Sequence variation at the interface between a nanobody and a phage protein

The target was a phage protein, and the chain studied may be only one domain of it.

Target sequence: MKIKLLTDGGYKALEGIKFPVVVDGFEYDGLEHCVGVMGSELLRIGAEDEFMYDAADLSFLVGEECEIVDE

Starting nanobody sequence, numbered sequentially like the target: QVKLEESGGGSVQTGGSLRLTCAASGRTFILKSMGWFRQAPGKEREFVSGIGLYSDGTGYADSVKGRFTISRDNAKNTVDLQMNSLKPEDTAIYYCAARLLSEIRTDPEEYNYWGQGTQVTVSS

Modelled complex:
């Protein structure tokens, strides 16, 4: 699914990125207010590698930190 | 589901120390800023200390600055409050709280998750 990130979500790895930015993301099973973005996708948009926790995902609060993009 | 559980409360004499621990469980990866509040009998719940996601920012109420230290261990999903030089006016129920946003806030209404509270009693 496509996610429009509005902020860095408070993550140090994303502080240098200009927002908004559209990324590939996913829903967490049974968790309706947050979406996830894989670490590989965050690195693609310019996340700083030394602040990424391997290929771990980062979560974003829908509404305040991101929007789900209708296609 | 997220759950916060406080521990380490108890009774101590003036000048003593206590260390509170807040353990987060469940889907803890959604939690960003965390903090401690306290409520004494007949008073409103007040901010004590807060900490950011990476331990890179901390906040303290003026009444506890220099005596209390907040720390965070994301590997254990814990936030600790080291309380030194305790005074009778520190007597209260201490609550752990967490936000889904990274800014430290002092208003209890800004916090999404709360623990059950742990009693701290400081005798003369």
């Amino acid at each position: 699914m496509k996610i429009k990130l509005l902020t860095d979500g408070g993550y140090k790895a994303l502080e240098g990125i200009k927002f908004p930015v559209v990324v590939d993301g996913f829903e967490y099973d049974g968790l309706e207010h947050c979406v996830g973005v894989m670490g590989s996708e965050l690195l693609r948009i310019g996340a700083e590698d030394e602040f990424m926790y391997d290929a771990a995902d980062l979560s974003f609060l829908v509404g305040e930190e991101c929007e789900i993009v209708d296609e | 589901q997220v759950k916060l559980e406080e521990s380490g409360g108890g009774s101590v004499q003036t000048g003593g120390s206590l260390r509170l621990t807040c353990a987060a469980s469940g889907r803890t990866f959604i939690l960003k800023s965390m903090g401690w509040f306290r409520q004494a009998p007949g008073k409103e719940r007040e901010f004590v200390s807060g900490i950011g996601l990476y331990s890179d920012g901390t906040g303290y109420a003026d009444s506890v600055k220099g005596r209390f230290t907040i720390s965070r261990d994301n590997a254990k999903n814990t936030v600790d409050l080291q309380m030194n030089s305790l005074k009778p006016e520190d007597t209260a129920i201490y609550y752990c709280a967490a936000r889904l946003l990274s800014e430290i806030r002092t208003d209890p209404e800004e916090y999404n998750y709360w623990g059950q509270g742990t009693q701290v009693t400081v005798s003369s």

Structures and binding effects alike were computed, never measured, so every effect on binding reported here is a prediction.

1. The first candidate carried the edit Ser102Asn, in the third complementarity-determining region (CDR3) of the nanobody. In the parent sequence, Ser102 made only marginal contact with Gly10 of the target. The Ser102Asn candidate was predicted to be a better binder than the parent sequence, and it became the new parent. Asn102 rested more fully against Gly10. Its larger side chain may have helped by filling space beside a residue that has none, although one added contact is thin evidence for a cause.

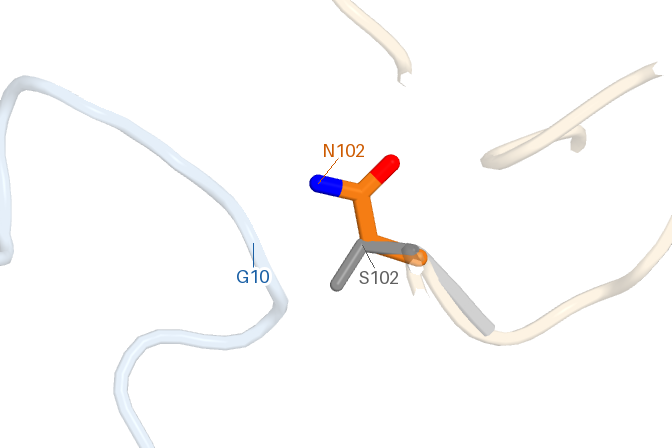
Close-up of Ser102Asn, with the old side chain in gray, the new one in orange and Gly10 of the target in blue. Throughout, dashed lines are the polar contacts of just the one model drawn; a bond that most other predictions lack is treated as absent in the text.

2. The next candidate combined Gly52Arg, in CDR2, with Arg105Glu, in CDR3. Neither original residue held a steady contact with the target. The double variant's grip on the target was predicted to be far tighter than before, and both edits were carried forward. Neither new side chain touched the target steadily either. The changes lay elsewhere: the backbone of Tyr54 now hydrogen-bonded with the backbone of Lys12, while Ser55 packed on Lys12 and its side chain hydrogen-bonded to the backbone of Gly10. In exchange, Ile30 lost a contact with Leu31, Leu53 one with Tyr11, and Tyr54 its packing on Lys12. The benefit was therefore probably indirect, and the two edits cannot be credited separately.

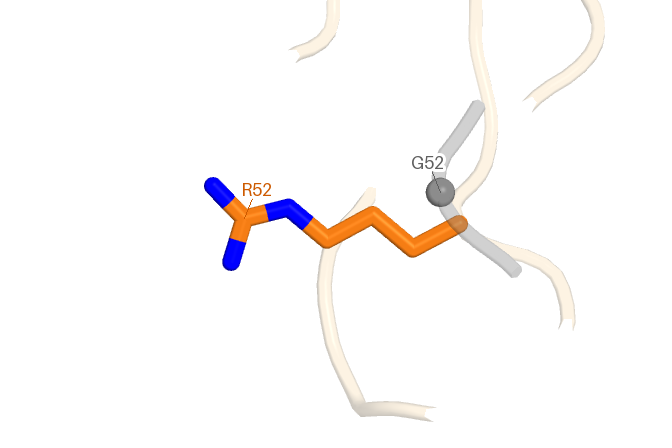
Close-up of Gly52Arg, with no target residue near enough to be drawn.

3. Ser33Ala was modelled next, in CDR1, at a residue with no steady contact with the target. The edit appeared to leave predicted binding essentially unaffected, and the parent sequence was retained. Ala33 made no steady contact either. Removing a small hydroxyl group that did not engage the target would be expected to matter little.

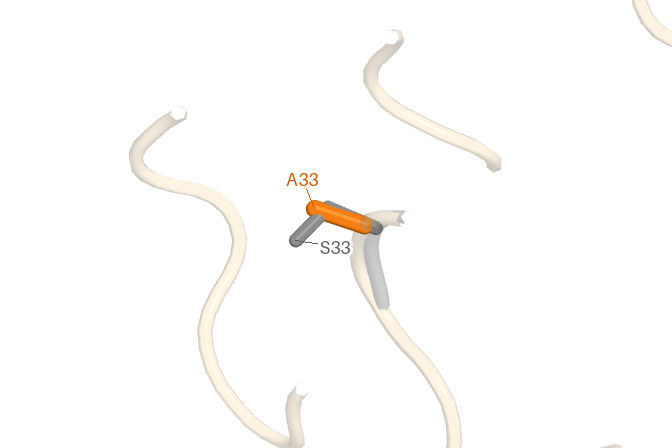
Close-up of Ser33Ala, with no target residue near enough to be drawn.

4. Two neighbouring CDR1 residues were changed together in the candidate Phe29Trp, Ile30Thr. Phe29 packed against Tyr28, Leu31 and Ser59 of the target, and its backbone hydrogen-bonded to Ser59; Ile30 packed on Cys34. The candidate was predicted to be a far worse binder than the parent sequence, which was kept. The modelled pose shifted, leaving Trp29 against His33 and Thr30 against Leu61. Asp56 lost its packing on Lys12, and Leu101 its contacts with Glu64 and Glu65. Tryptophan may have been too large for the space that phenylalanine had occupied, but the part played by Ile30Thr could not be separated.

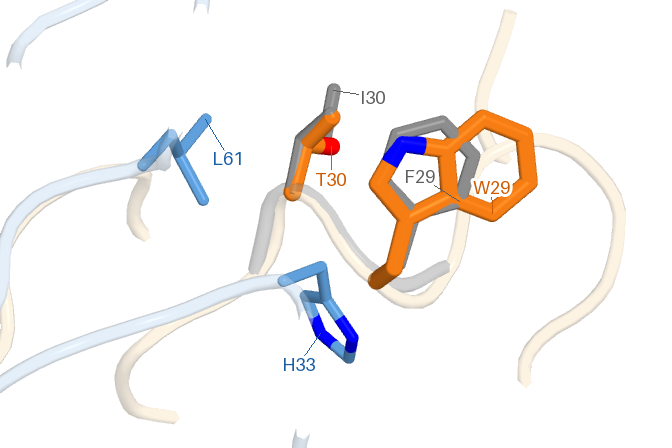
Close-up of Phe29Trp and Ile30Thr, with the old binder laid onto the new pose and His33 and Leu61 of the target drawn.

5. Ser55Asp placed a negative charge in CDR2. The side chain of Ser55 hydrogen-bonded to the backbone of Gly10 and packed on Lys12. The Ser55Asp candidate's grip on the target was predicted to be far looser than before, and the parent sequence stayed in place. The complex could not be modelled with confidence, so no new contacts can be described. An acidic residue might have been expected to suit the positive Lys12, so simple charge pairing does not explain the result. Perhaps a small, neutral hydroxyl group was what this position required.

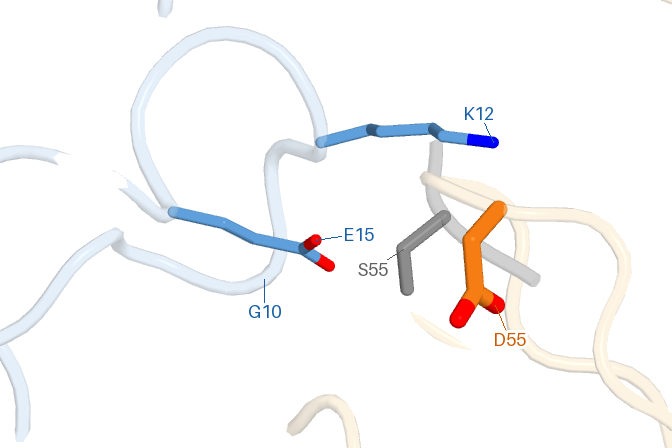
Close-up of Ser55Asp, with the variant laid onto the parent pose and Gly10, Lys12 and Glu15 of the target drawn.

6. The following candidate joined Arg27Lys, in CDR1, to Asp56Tyr, in CDR2. The side chain of Arg27 hydrogen-bonded to the backbone of the target's Asp29 and packed on Leu31, while Asp56 packed on Lys12 and formed a salt bridge with it. Together the edits appeared to impair predicted binding, and neither was adopted. Lys27 reproduced both contacts of Arg27, whereas Tyr56 kept the packing on Lys12 but not the salt bridge. Loss of that charge pair is the likelier cause, though the edits were not tested apart.

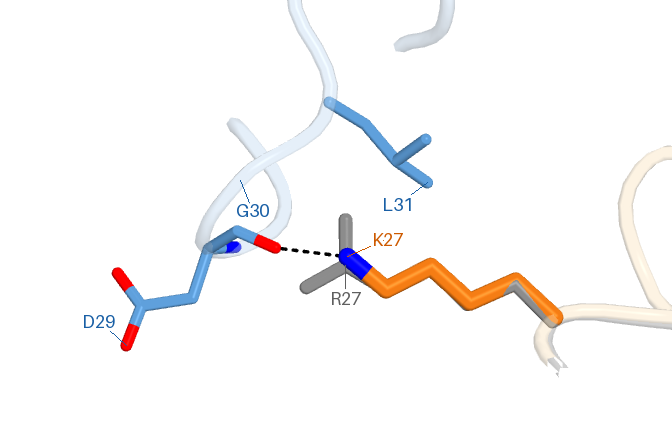
Close-up of Arg27Lys, with Asp29, Gly30 and Leu31 of the target drawn.

7. Phe29Ser was paired with Asn102Ser. Phe29 held its contacts with Tyr28, Leu31 and Ser59 as well as its backbone hydrogen bond to Ser59, and Asn102 packed on Gly10. This candidate was predicted to be a far worse binder than the parent sequence, which again remained. Ser29 kept only the backbone hydrogen bond. Ser102 still packed on Gly10 and added a side-chain hydrogen bond to its backbone. Arg27 gained a contact with Tyr28, and Ile30 gained contacts with Leu31 and Ser59. These gains apparently did not repay the loss of a large aromatic side chain, although the edits were made together.

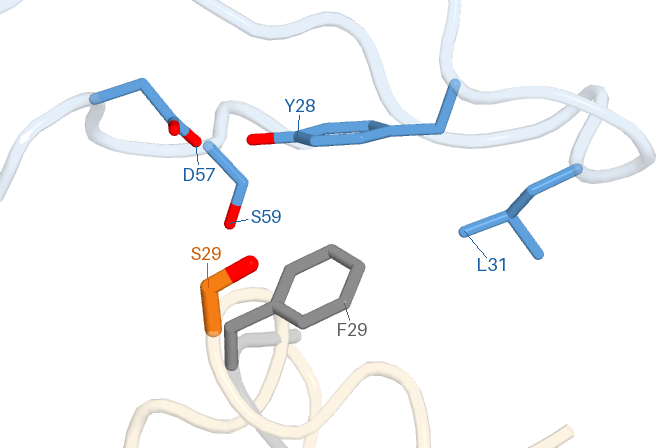
Close-up of Phe29Ser, with Tyr28, Leu31, Asp57 and Ser59 of the target drawn.

8. Arginine was introduced twice in the candidate Ser55Arg, Leu101Arg. Ser55 engaged Gly10 and Lys12 as before, and Leu101, in CDR3, packed on Leu61, Glu64 and Glu65. The candidate's grip on the target was predicted to be far looser than before, and the parent sequence was kept. Arg55 formed salt bridges with Asp8 and Glu15 and packed on Gly10 and Lys12; Arg101 packed on Glu64 and formed a salt bridge with it. However, Leu101's contacts with Leu61 and Glu65 disappeared, as did Asp56's packing and salt bridge with Lys12. The new charge pairs apparently did not compensate for these losses, and the share of each edit is unknown.

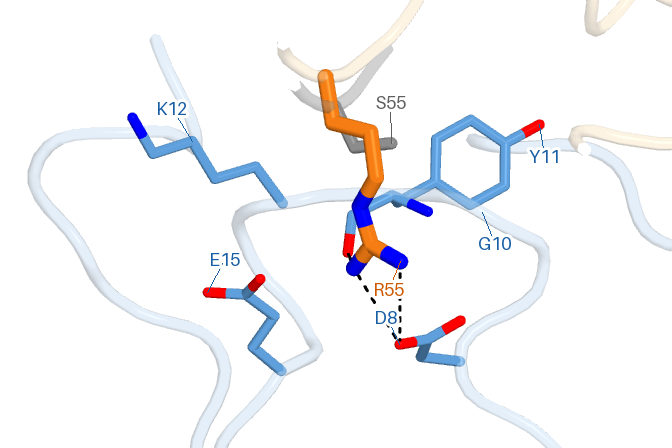
Close-up of Ser55Arg, with Asp8, Gly10, Tyr11, Lys12 and Glu15 of the target drawn.

9. Two CDR3 edits, Asn102Ala and Asp107Asn, came next. Asn102 packed on Gly10, while Asp107 had no steady contact with the target. What was modelled here appeared to enhance predicted binding, and both edits entered the parent sequence. Ala102 made only slight contact with Gly10, and Asn107 none that was steady. The contacts do not explain the improvement, nor do they show which edit was responsible.

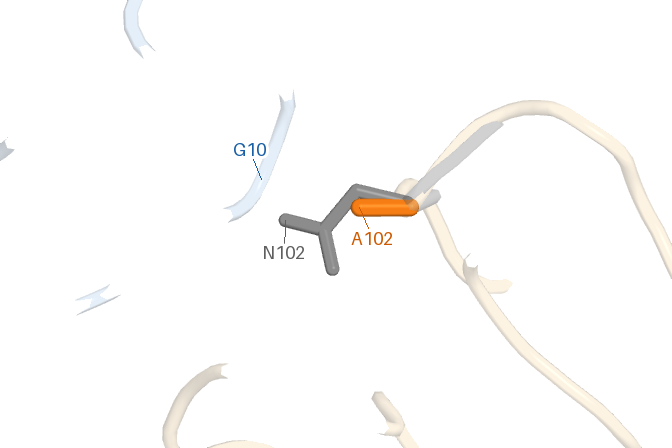
Close-up of Asn102Ala, with Gly10 of the target drawn.

10. Histidine replaced two residues in the candidate Lys32His, Leu101His. The side chain of Lys32, in CDR1, hydrogen-bonded to the backbones of Gly9 and Ser59, packed on Tyr11 and formed a salt bridge with Glu65. Leu101 packed on Leu61, Glu64 and Glu65. The candidate was predicted to be a far worse binder than the parent sequence, which was retained. No reliable placement of the variant on the target emerged, so its contacts are unknown. Histidine, usually mostly uncharged at neutral pH, is a poor substitute for lysine's positive charge, which may have contributed alongside the change at Leu101.

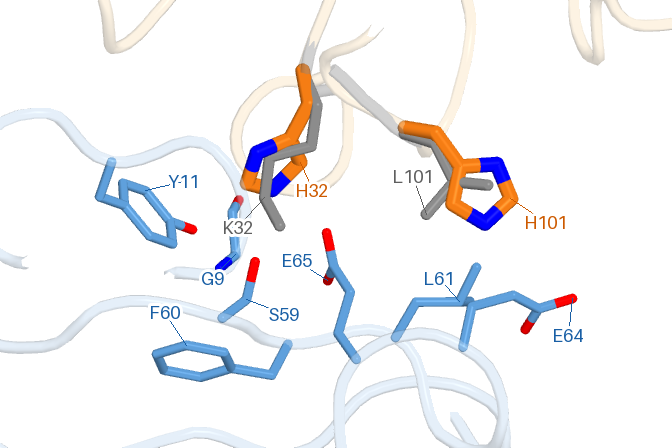
Close-up of Lys32His and Leu101His, with the variant laid onto the parent pose and Gly9, Tyr11, Ser59, Phe60, Leu61, Glu64 and Glu65 of the target drawn.

11. Arg27Ile was combined with Leu100Met. Arg27 contributed its hydrogen bond to the backbone of Asp29 and its packing on Leu31, and Leu100, in CDR3, packed on Leu61. The candidate's grip on the target was predicted to be about as tight as before, so the parent sequence did not change. Ile27 still packed on Leu31 but lost the hydrogen bond, and Met100 still packed on Leu61. Preservation of both hydrophobic contacts may account for the small net effect.

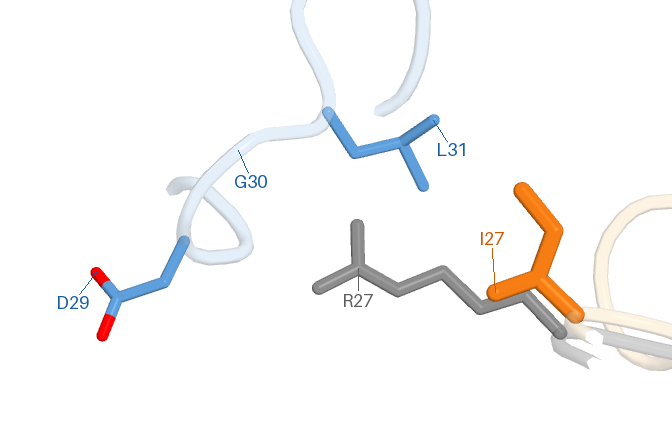
Close-up of Arg27Ile, with Asp29, Gly30 and Leu31 of the target drawn.

12. Ala102Met returned to the CDR3 position beside Gly10, which Ala102 touched only slightly. This single edit appeared to impair predicted binding, and it was not carried forward. Met102 packed on Gly10, so the extra contact brought no predicted benefit. A long, flexible side chain may simply have been too bulky there.

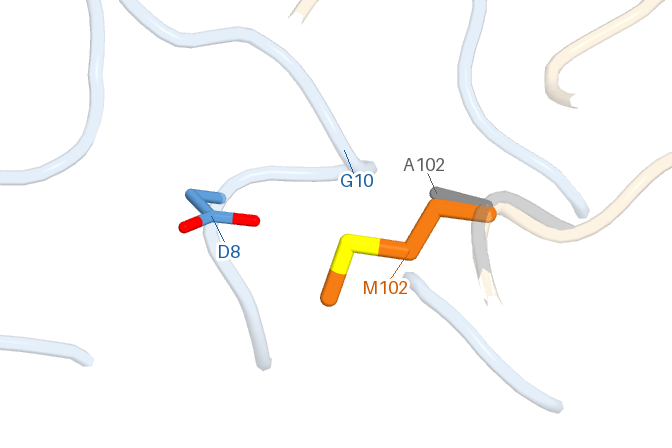
Close-up of Ala102Met, with Asp8 and Gly10 of the target drawn.

13. Leu100Glu exchanged a hydrophobic residue for an acidic one. Leu100 packed on Leu61 of the target. The Leu100Glu candidate was predicted to be a worse binder than the parent sequence, which was kept. Glu100 hydrogen-bonded to His33 but no longer packed on Leu61. A charged side chain is a poor match for leucine, and the new hydrogen bond apparently did not offset the lost hydrophobic contact.

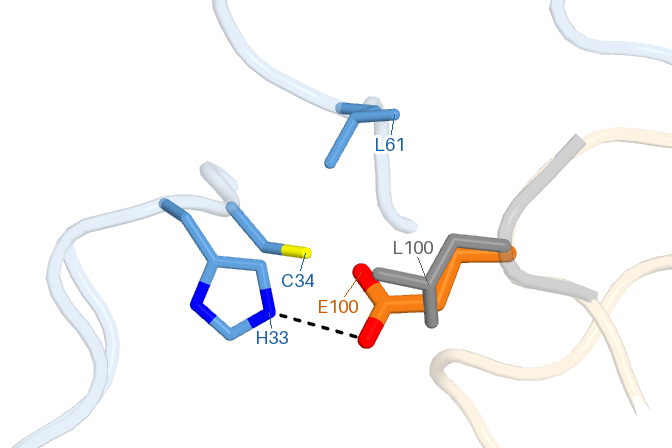
Close-up of Leu100Glu, with His33, Cys34 and Leu61 of the target drawn.

14. Phe29Val was tested alongside Tyr54Arg. Phe29 made its usual contacts with Tyr28, Leu31 and Ser59, and Tyr54 packed on Tyr11 and shared a backbone-to-backbone hydrogen bond with Lys12. The candidate's grip on the target was predicted to be looser than before, and the parent sequence stood. Val29 made only marginal contact with Tyr11, Tyr28, Asp57 and Ser59, and the backbone hydrogen bond to Ser59 was lost. Arg54 preserved both interactions of Tyr54. The smaller, non-aromatic valine is therefore the likelier source of the loss, though not a proven one.

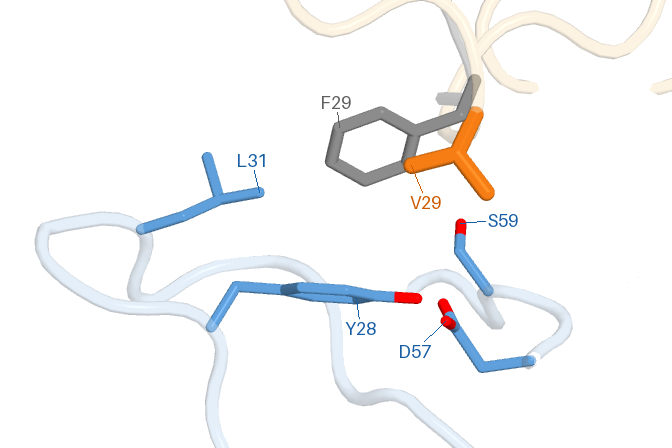
Close-up of Phe29Val, with Tyr28, Leu31, Asp57 and Ser59 of the target drawn.

15. The candidate Phe29Arg, Ser55Arg changed two contact residues at once: Phe29, with its packing on Tyr28, Leu31 and Ser59, and Ser55, with its contacts to Gly10 and Lys12. The pair appeared to impair predicted binding severely, and neither edit was adopted. Arg29 packed on the target's Ala55, its side chain hydrogen-bonded to the backbone of Asp57, and its own backbone kept the bond to Ser59. Arg55 formed a salt bridge with Asp8 and a side-chain hydrogen bond to the backbone of Tyr11. Asp56 lost both its packing and its salt bridge with Lys12. New polar contacts apparently could not replace what was lost, but the two edits cannot be ranked.

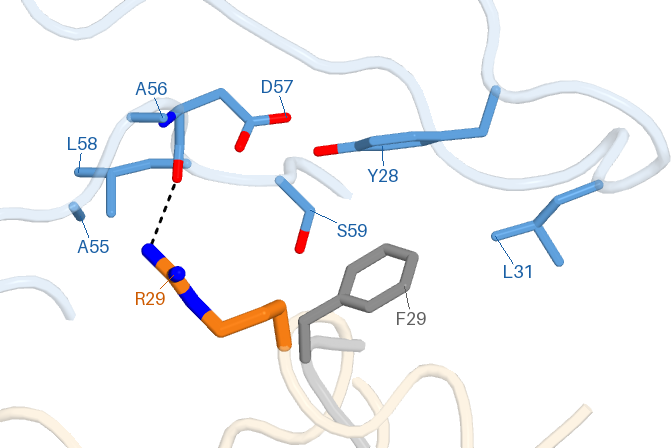
Close-up of Phe29Arg, with Tyr28, Leu31, Ala55, Ala56, Asp57, Leu58 and Ser59 of the target drawn.

16. Arg27Lys and Phe29Arg were then combined. Arg27 held Asp29 and Leu31, and Phe29 packed on Tyr28, Leu31 and Ser59. The candidate was predicted to be a far worse binder than the parent sequence, which was retained. Lys27 kept the hydrogen bond to the backbone of Asp29 but not the packing on Leu31. Arg29 packed on the target's Ala55 and kept its backbone bond to Ser59. Ile30 gained contact with Leu31, and Ala102 with Gly10. Placing a charged side chain where an aromatic one had packed is the probable main fault, although Arg27Lys may have added to it.

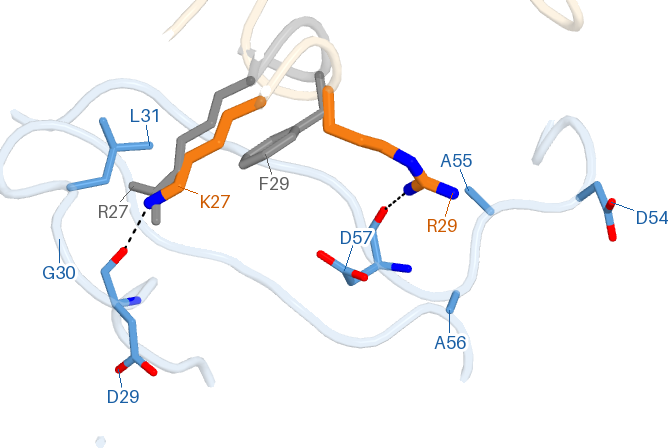
Close-up of Arg27Lys and Phe29Arg, with Asp29, Gly30, Leu31, Asp54, Ala55, Ala56 and Asp57 of the target drawn.

The best design overall was the parent sequence established by the ninth candidate. It differed from the starting nanobody by Gly52Arg, Ser102Ala, Arg105Glu and Asp107Asn, and was predicted to bind far better.

Final nanobody sequence: QVKLEESGGGSVQTGGSLRLTCAASGRTFILKSMGWFRQAPGKEREFVSGIRLYSDGTGYADSVKGRFTISRDNAKNTVDLQMNSLKPEDTAIYYCAARLLAEIETNPEEYNYWGQGTQVTVSS

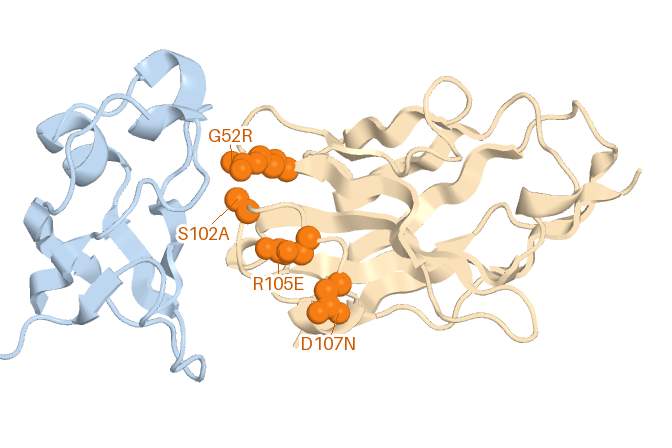
The whole final complex, with the target in pale blue, the binder in pale orange and the side chains that differ from the start shown as orange spheres.

Taken together, the predictions favored a binder that met this target with hydrophobic side chains at some positions and matched charges at others. Phenylalanine was preferred at position 29, against Tyr28, Leu31 and Ser59: tryptophan, serine, valine and arginine all accompanied losses, though always beside a second edit. Leucine suited position 100, where methionine seemed tolerable and glutamate did not. Leucine also appeared preferable at 101, with arginine and histidine tested only in pairs.

Lys32 and Asp56 offered charges opposite to those of Glu65 and Lys12, and the predictions favored keeping both, again on evidence from paired edits. Serine was favored at 55, where aspartate alone was harmful and arginine failed in two combinations. Position 27 seemed more tolerant, provided that contact with Leu31 survived. Beside Gly10, residue 102 was best kept short, since methionine was unfavorable. Edits away from the contacts, at 52, 105 and 107, also accompanied gains, for reasons the contacts leave open. Above all, the predictions advised against trading an established contact for a new charged one.